Side chains at the interface of a minibinder and a response regulator

The target is a response regulator receiver protein from Burkholderiaceae, possibly a single domain of a larger protein. The site of interest spans helices and adjoining loops, with a mixture of nonpolar, polar and charged side chains.

Target sequence: MSVYPHPSHCALWTNRCVDVDREQWRILVVDDNAFSAEALAAALESDGFDTRYAFSGVDALHAIDHWVPHVVILDITMPEHDGFATARVLRRIARTREAVIIAFTALGEEIVRPEGLHAGFDGYCQKGNPPAALVHLIARLVH

The starting design is a 72-residue minibinder: PPRPYTRFAAKGIARAEELTVEELEPLLDLEVLFAVLRRQSEADGDGPMTDDELVDVFLFILDLYYAKAAAQ

Folding the sequences together gives this model.
Amino acid sequence: MSVYPHPSHCALWTNRCVDVDREQWRILVVDDNAFSAEALAAALESDGFDTRYAFSGVDALHAIDHWVPHVVILDITMPEHDGFATARVLRRIARTREAVIIAFTALGEEIVRPEGLHAGFDGYCQKGNPPAALVHLIARLVH
Amino acid sequence: PPRPYTRFAAKGIARAEELTVEELEPLLDLEVLFAVLRRQSEADGDGPMTDDELVDVFLFILDLYYAKAAAQ
């Protein structure tokens, strides 16, 4: 049993939640590292989520054309358009304006949070933890 | 800022800078802006803008709109 006081590796910053039953949740993973994106998507799919992935901000825009995510797990450090820019774009698209956007990054929370809130992120999980930590955070998004 | 704009993105930006707040507002819809930019590129005889160029112009317009709206 591991019970230790440590800084949150995952945190919610807003009260945005998902309004439909968990069985209906659609999750988009966006990360320019294909191995990381695919591995996380596979883990989320094994937990019963309808999960897709994209390798850039532009690829994310294509992925949502006919499939609207309830939750977007979004890496910060990406070439061309980083996660902050990508989140700003997603907040301006009607069908994803109300999606829950979670930063999933190696960067520390204190570095990410100020710009992340401005860009429209709702929460944060640090990379390097088992996928269960992110799954537990996502499970908290119930209405 | 990350990188200089391509000449095609810069052209879209220059056109956007001449617009009023009211004219910019519809362009805050990503799909509307992309359609407008694609038509302008075609009318100019240019090839299609890349998706990265389209996103660059959109992010500029987003900042431009709020800057102009705040000045009113």

On the target, Val58, Leu61, His62, Ala85, Arg88, Val89 and Arg92 lie in helices, and Glu80, His81, Ile93 and Arg95 in loops. The binder meets them with its fourth helix, part of its third, and an N-terminal loop. All structures and outcomes here are computed predictions, not measurements. Each variant makes one or more swaps in the binder and is compared with the running best, initially the starting design.

L59F/Y66W enlarges two residues in the binder's fourth helix: Leu59, which rests against target Arg88 and Val89, and Tyr66, which grazes target Arg92. The prediction is a large loss in affinity. The variant cannot be placed reliably on the target, so crowding is only a guess, and neither swap can be singled out.

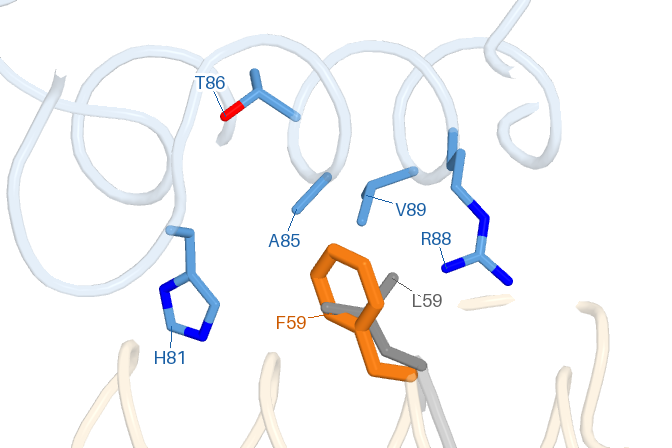
L59F overlaid on the earlier pose, with the old side chain gray, the new one orange, and target His81, Ala85, Arg88 and Val89 blue. Only one of the repeated predictions is pictured each time, with dashes for its possible hydrogen bonds; the discussion ignores those that don't recur across predictions.

L28A shortens a second-helix leucine that brushes target Arg92. It leaves the predicted hold looser than that of the running best. No dependable binding arrangement emerges. So faint a contact hardly explains the loss; perhaps a longer side chain also supports the binder's own fold.

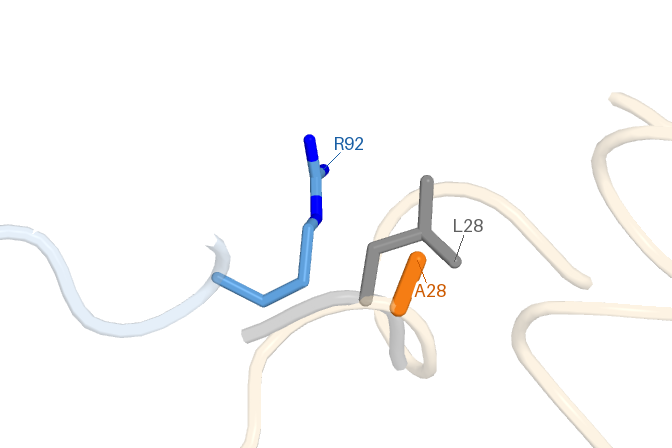
L28A overlaid on the earlier pose, beside target Arg92.

Y66D replaces the fourth-helix tyrosine that grazes target Arg92. Engineered into the running best, it tightens predicted binding and is carried forward. Asp66 finds no lasting partner, and binder Leu62 loses contact with target Arg88, so the contacts do not explain the gain. A negative charge may simply suit this arginine-rich region.

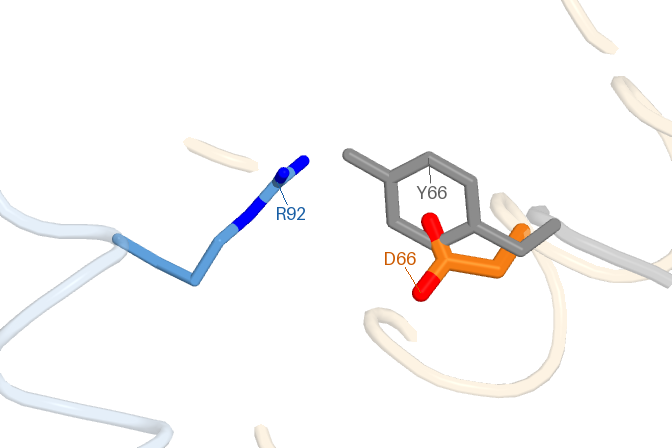
Y66D with target Arg92.

R3N changes the N-terminal loop, where Arg3 lies against target Glu80, pairs with its charge and hydrogen-bonds to its backbone. The expected result is a loss in affinity. Asn3 makes no consistent contact, presumably lacking both reach and charge. A new salt bridge from binder Asp66 to target Arg88 does not appear to compensate.

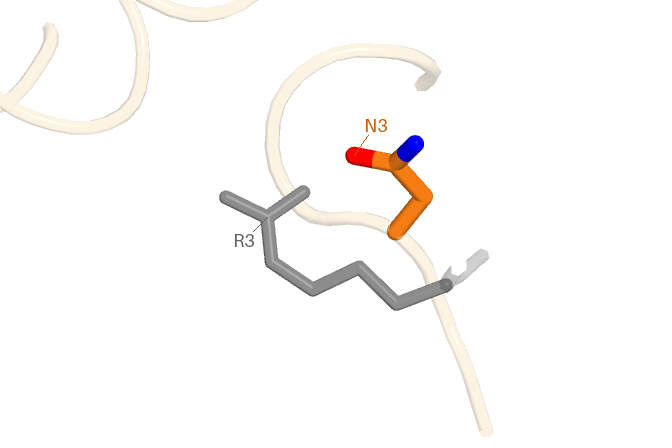
R3N, with the old binder overlaid on the new pose.

D52E lengthens a fourth-helix aspartate that hydrogen-bonds to target His81 and touches both it and the similarly charged target Glu80. The modelled hold stays about as it was, and the swap is not kept. Glu52 lies against target Val58 and His81 without the hydrogen bonds, so new packing may roughly offset lost polar contacts.

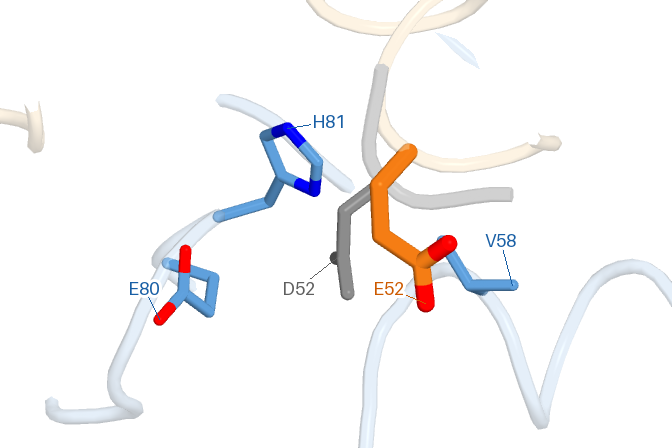
D52E with target Val58, Glu80 and His81.

L59Y/D63Y puts two tyrosines on the fourth helix, where Leu59 now touches target Ala85 and Val89 and Asp63 forms a salt bridge with target Arg88. Together they greatly loosen predicted binding. The binder's placement becomes uncertain. Excess bulk at 59 and lost charge at 63 are both plausible causes.

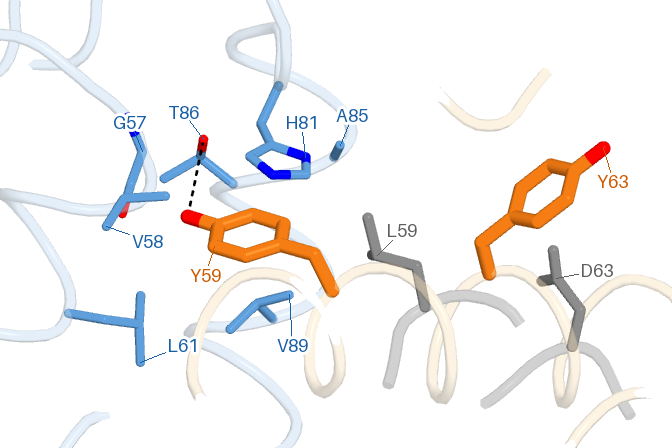
L59Y/D63Y with target residues including Val58, Leu61, His81, Ala85 and Val89.

F8K/D52Y changes Phe8, a first-helix residue with no regular target partner, and Asp52, which sits against target Glu80 and His81. The prediction is a gain in affinity, and this becomes the running best. Lys8 stays out of contact, while Tyr52 hydrogen-bonds to target Ser56 and lies against target Val58, Glu80 and His81. Removing a negative charge beside that glutamate may help, although the two swaps are not separated.

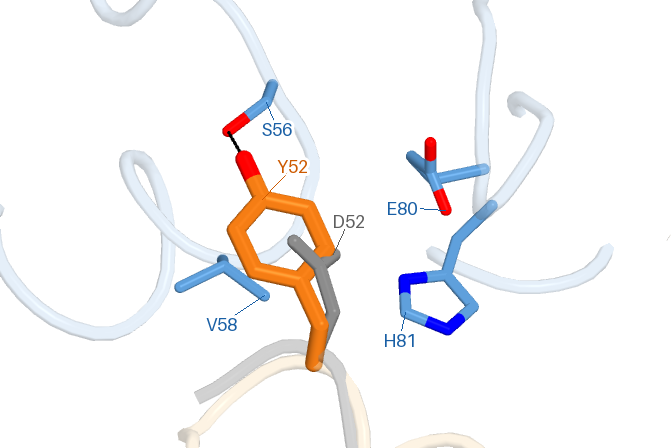
D52Y with target Ser56, Val58, Glu80 and His81.

D56Y/L59V alters the fourth helix at Asp56, which hydrogen-bonds to target His81, and Leu59, which covers target Ala85 and Val89. The computed hold is far looser. There is no trustworthy structure to inspect, but tyrosine may disrupt the hydrogen bond, and valine is both shorter than leucine and less suited to a helix.

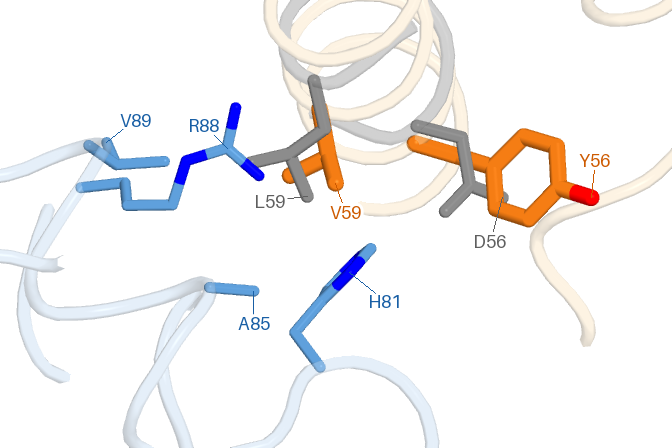
D56Y/L59V with target His81, Ala85, Arg88 and Val89.

L33A/Y52N trims Leu33, a third-helix residue without a persistent target contact, and replaces the tyrosine touching target Ser56, Val58, Glu80 and His81. The pair greatly tightens predicted binding, and both swaps are kept. Ala33 remains out of contact, and Asn52 rests on target His81 and hydrogen-bonds to it. Binder Arg3 loses a hydrogen bond to that histidine, but binder Leu30 gains packing against target Val89 and Arg92, plus a backbone-to-backbone hydrogen bond with the latter. Alanine may let the third helix settle closer, while asparagine may offer aspartate's hydrogen bonding without its charge. Either or both could contribute.

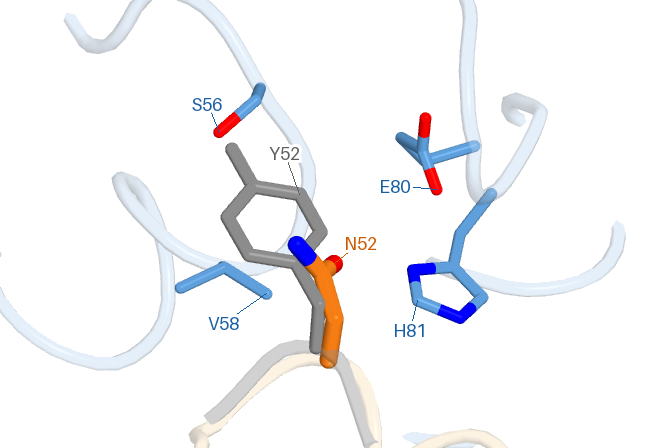
Y52N with target Ser56, Val58, Glu80 and His81.

R3K/D56Y changes the loop arginine paired with target Glu80 and the fourth-helix aspartate bonded to target His81. A large loss in affinity is expected. Lys3 keeps the charge but not the contacts, Tyr56 only skims the histidine, and binder Asn52 no longer nestles against it. The pair seems to undo two neighbouring attachments to the same target loop.

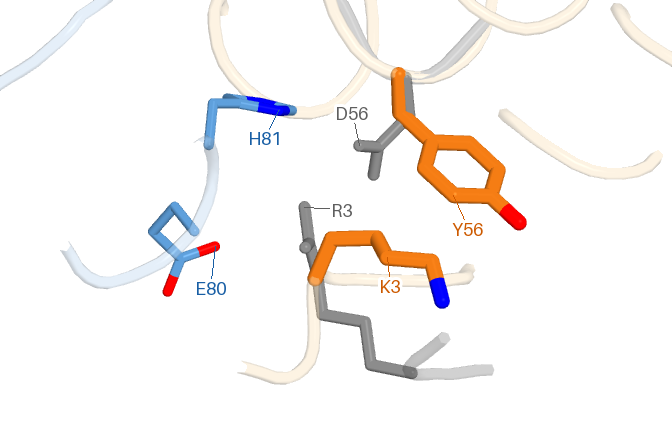
R3K/D56Y with target Glu80 and His81, the old binder overlaid on the new pose.

L28Y/D56F puts aromatic rings in place of Leu28, at the fringe of target Arg92, and Asp56, the partner of target His81. This leaves the predicted hold much looser. Tyr28 leans on the arginine, but Phe56 hardly meets the histidine. Binder Asn52 also loses its packing there, and binder Arg3 its salt bridge to target Glu80. Suspicion falls on position 56, though it is not changed alone.

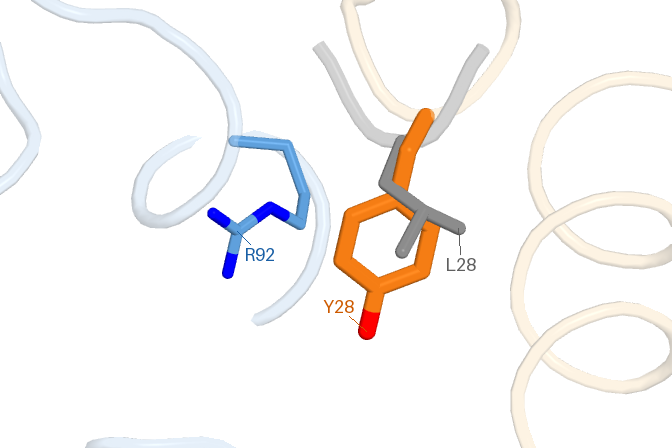
L28Y with target Arg92.

N52D/F58Y modifies two fourth-helix residues: Asn52, bonded to target His81, and Phe58, which lies on target Val89 and Arg92. In the running best, these swaps sharply loosen modelled binding. Asp52 keeps the hydrogen bond but returns a negative charge beside target Glu80. Tyr58 retains the ring's contacts, while binder Leu30 loses its backbone bond to target Arg92. Charge repulsion, a poorly accommodated hydroxyl, or both may be responsible.

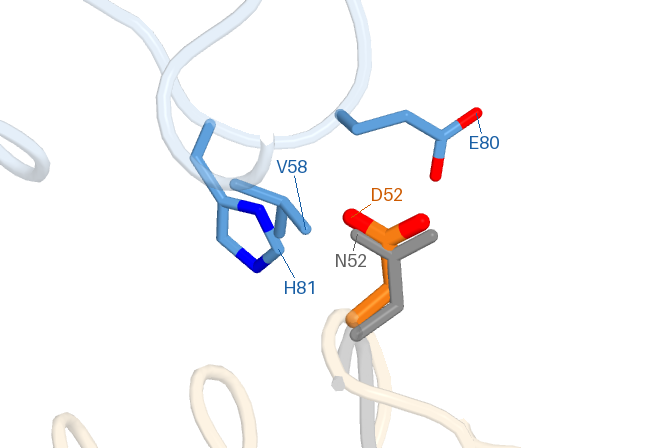
N52D with target Val58, Glu80 and His81.

A10R/L62I changes Ala10, off the interface in the first helix, and Leu62, which lies along target Arg88 and Arg92 from the fourth. The prediction is a steep drop in affinity. Arg10 finds no target partner, Ile62 touches only target Arg92, and binder Leu30 loses its packing on that residue. Isoleucine's branching near the backbone may disturb the fit, though Arg10 could also affect the fold.

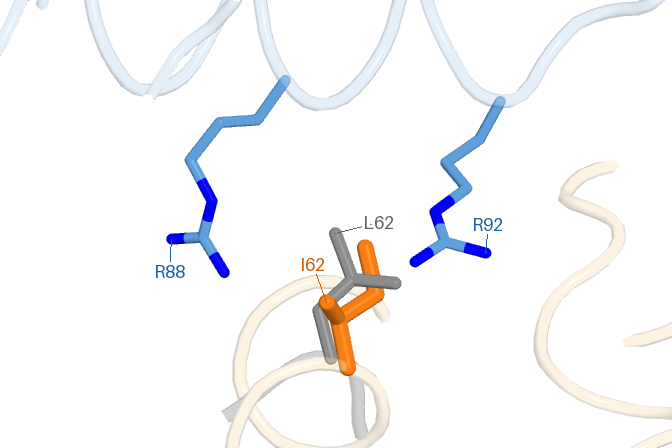
L62I with target Arg88 and Arg92.

L59M exchanges the leucine over target Ala85 and Val89 for a longer, unbranched side chain. The computed hold becomes far looser. Met59 keeps both contacts and adds target Arg88, but binder Leu30 loses its backbone bond to target Arg92. Leucine's shape may help seat the binder, so an extra local contact can carry a cost elsewhere.

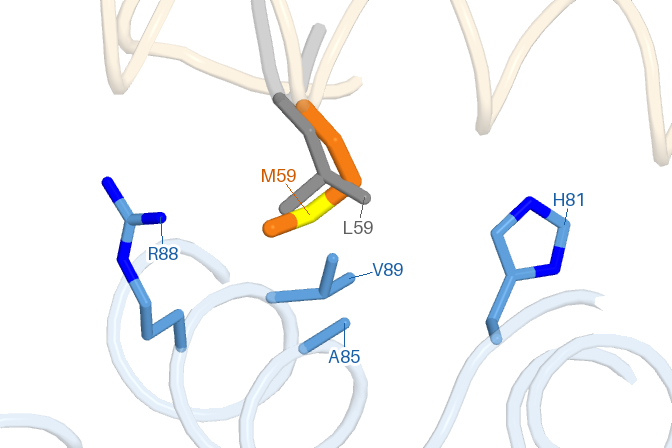
L59M with target His81, Ala85, Arg88 and Val89.

L30D replaces the third-helix leucine that lies against target Val89, Arg92 and Ile93 and shares a backbone hydrogen bond with that arginine. The swap greatly loosens predicted binding. Asp30 touches only target Ile93. Elsewhere, binder Asn52 meets target Glu80, binder Asp66 pairs with target Arg92, and binder Leu62 leaves target Arg88. A carboxylate probably suits this patch poorly, being costly to remove from water.

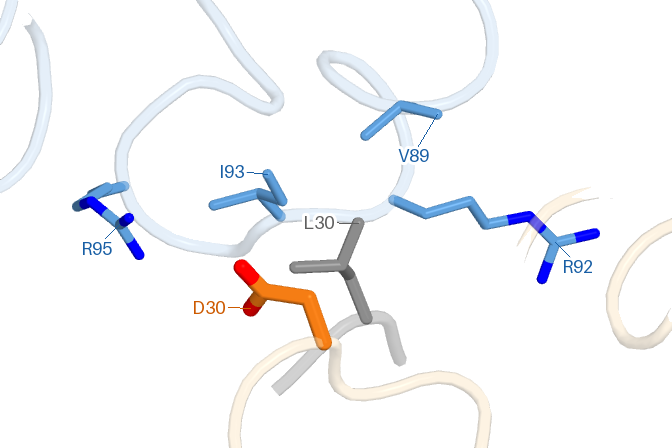
L30D with target Val89, Arg92, Ile93 and Arg95.

E31K reverses the charge of a third-helix glutamate that forms a salt bridge with target Arg95. The expected loss in affinity is large. Lys31 has no stable partner, and binder Leu30 loses its packing against target Arg92. Turning attraction into repulsion probably unsettles this end of the interface.

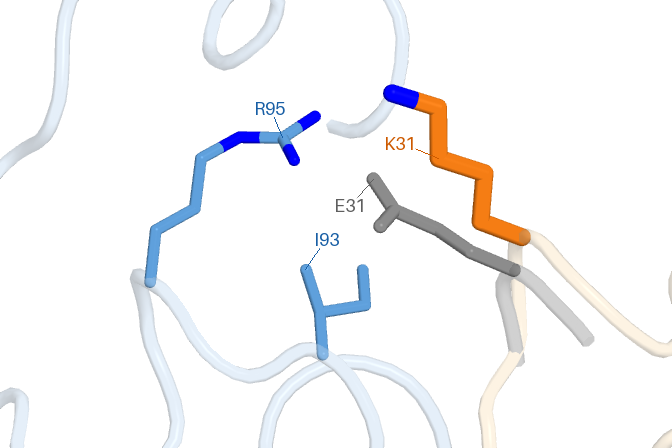
E31K with target Ile93 and Arg95.

D63Y, now on its own, replaces the fourth-helix aspartate paired with target Arg88. It leaves the modelled hold much looser. Tyr63 makes no sustained contact, which points to the missing salt bridge as the cause. This swap could therefore account for much of the earlier L59Y/D63Y result.

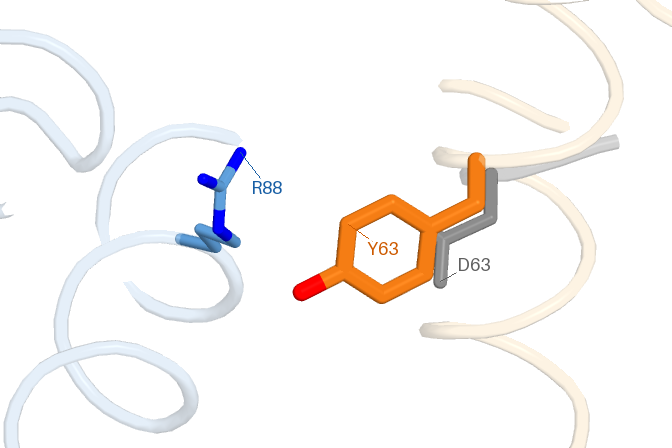
D63Y with target Arg88.

L30N puts a neutral amide in place of the leucine touching target Val89, Arg92 and Ile93. Built into the running best, it greatly loosens predicted binding. Like aspartate, Asn30 retains only target Ile93. Because charged and neutral replacements both fare badly, the likely problem is losing leucine's nonpolar bulk.

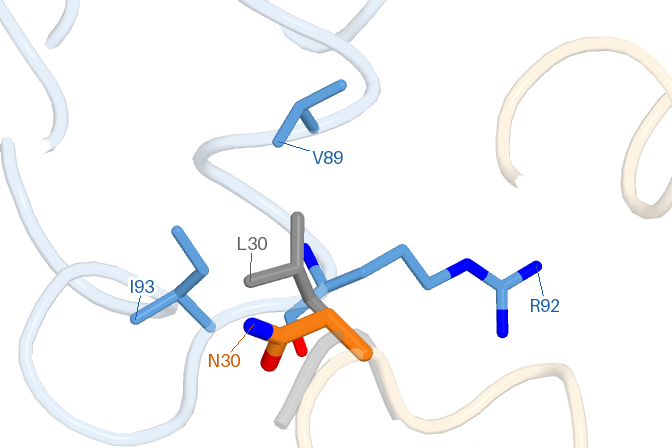
L30N with target Val89, Arg92 and Ile93.

L28E introduces an acid where the second-helix leucine brushes target Arg92. The prediction is no real difference in affinity, so the running best stands. Glu28 forms a salt bridge with that arginine, but at the edge of an interface, competition from water may leave such a pair little net benefit.

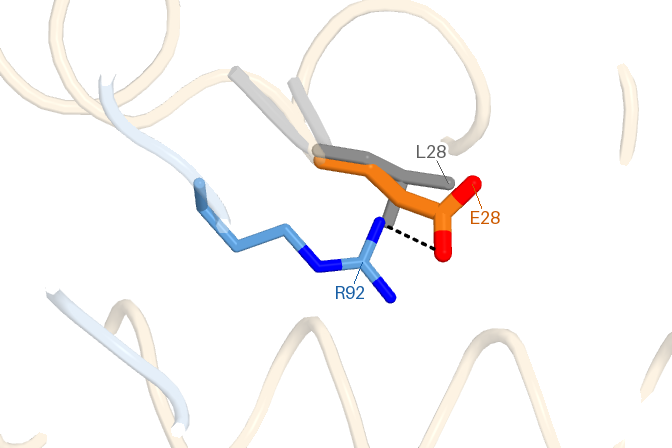
L28E with target Arg92.

The best design overall is the L33A/Y52N variant, which differs from the start by F8K/L33A/D52N/Y66D. It has a confidently modelled interface and is predicted to bind far better than the starting design.

Its sequence: PPRPYTRKAAKGIARAEELTVEELEPLLDLEVAFAVLRRQSEADGDGPMTDNELVDVFLFILDLYDAKAAAQ

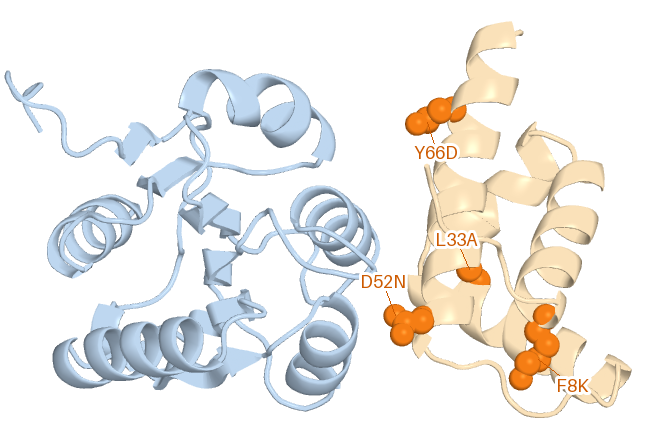
The final complex, with the target pale blue, the binder pale orange, and side chains that differ from the start as orange spheres.

Against this target, the predictions favor a closely fitted nonpolar core: binder Leu30, Phe58, Leu59 and Leu62, covering target Ala85, Val89 and Ile93 and lying along target Arg88 and Arg92. The evidence is clearest for leucine at 30 and 59. Around that core they favor complementary charges, with binder Arg3 facing target Glu80, binder Glu31 facing target Arg95, and binder Asp63 facing target Arg88.

At target His81, they favor small hydrogen-bonding partners, binder Asn52 and Asp56, although these preferences, like that for binder Ala33, rest on paired swaps. Binder Val55 also touches that histidine, and binder Asp51 meets target Val58 and His62, but neither is varied. At the binder's margins, aspartate is preferred to tyrosine at 66, and position 28 accepts leucine or glutamate better than alanine.

The predictions argue against small polar residues at binder position 30, reshaping the leucine at 59, and giving up the salt bridges at 3, 31 and 63. More tentatively, they discourage aromatic rings at 56 and a negative charge at 52.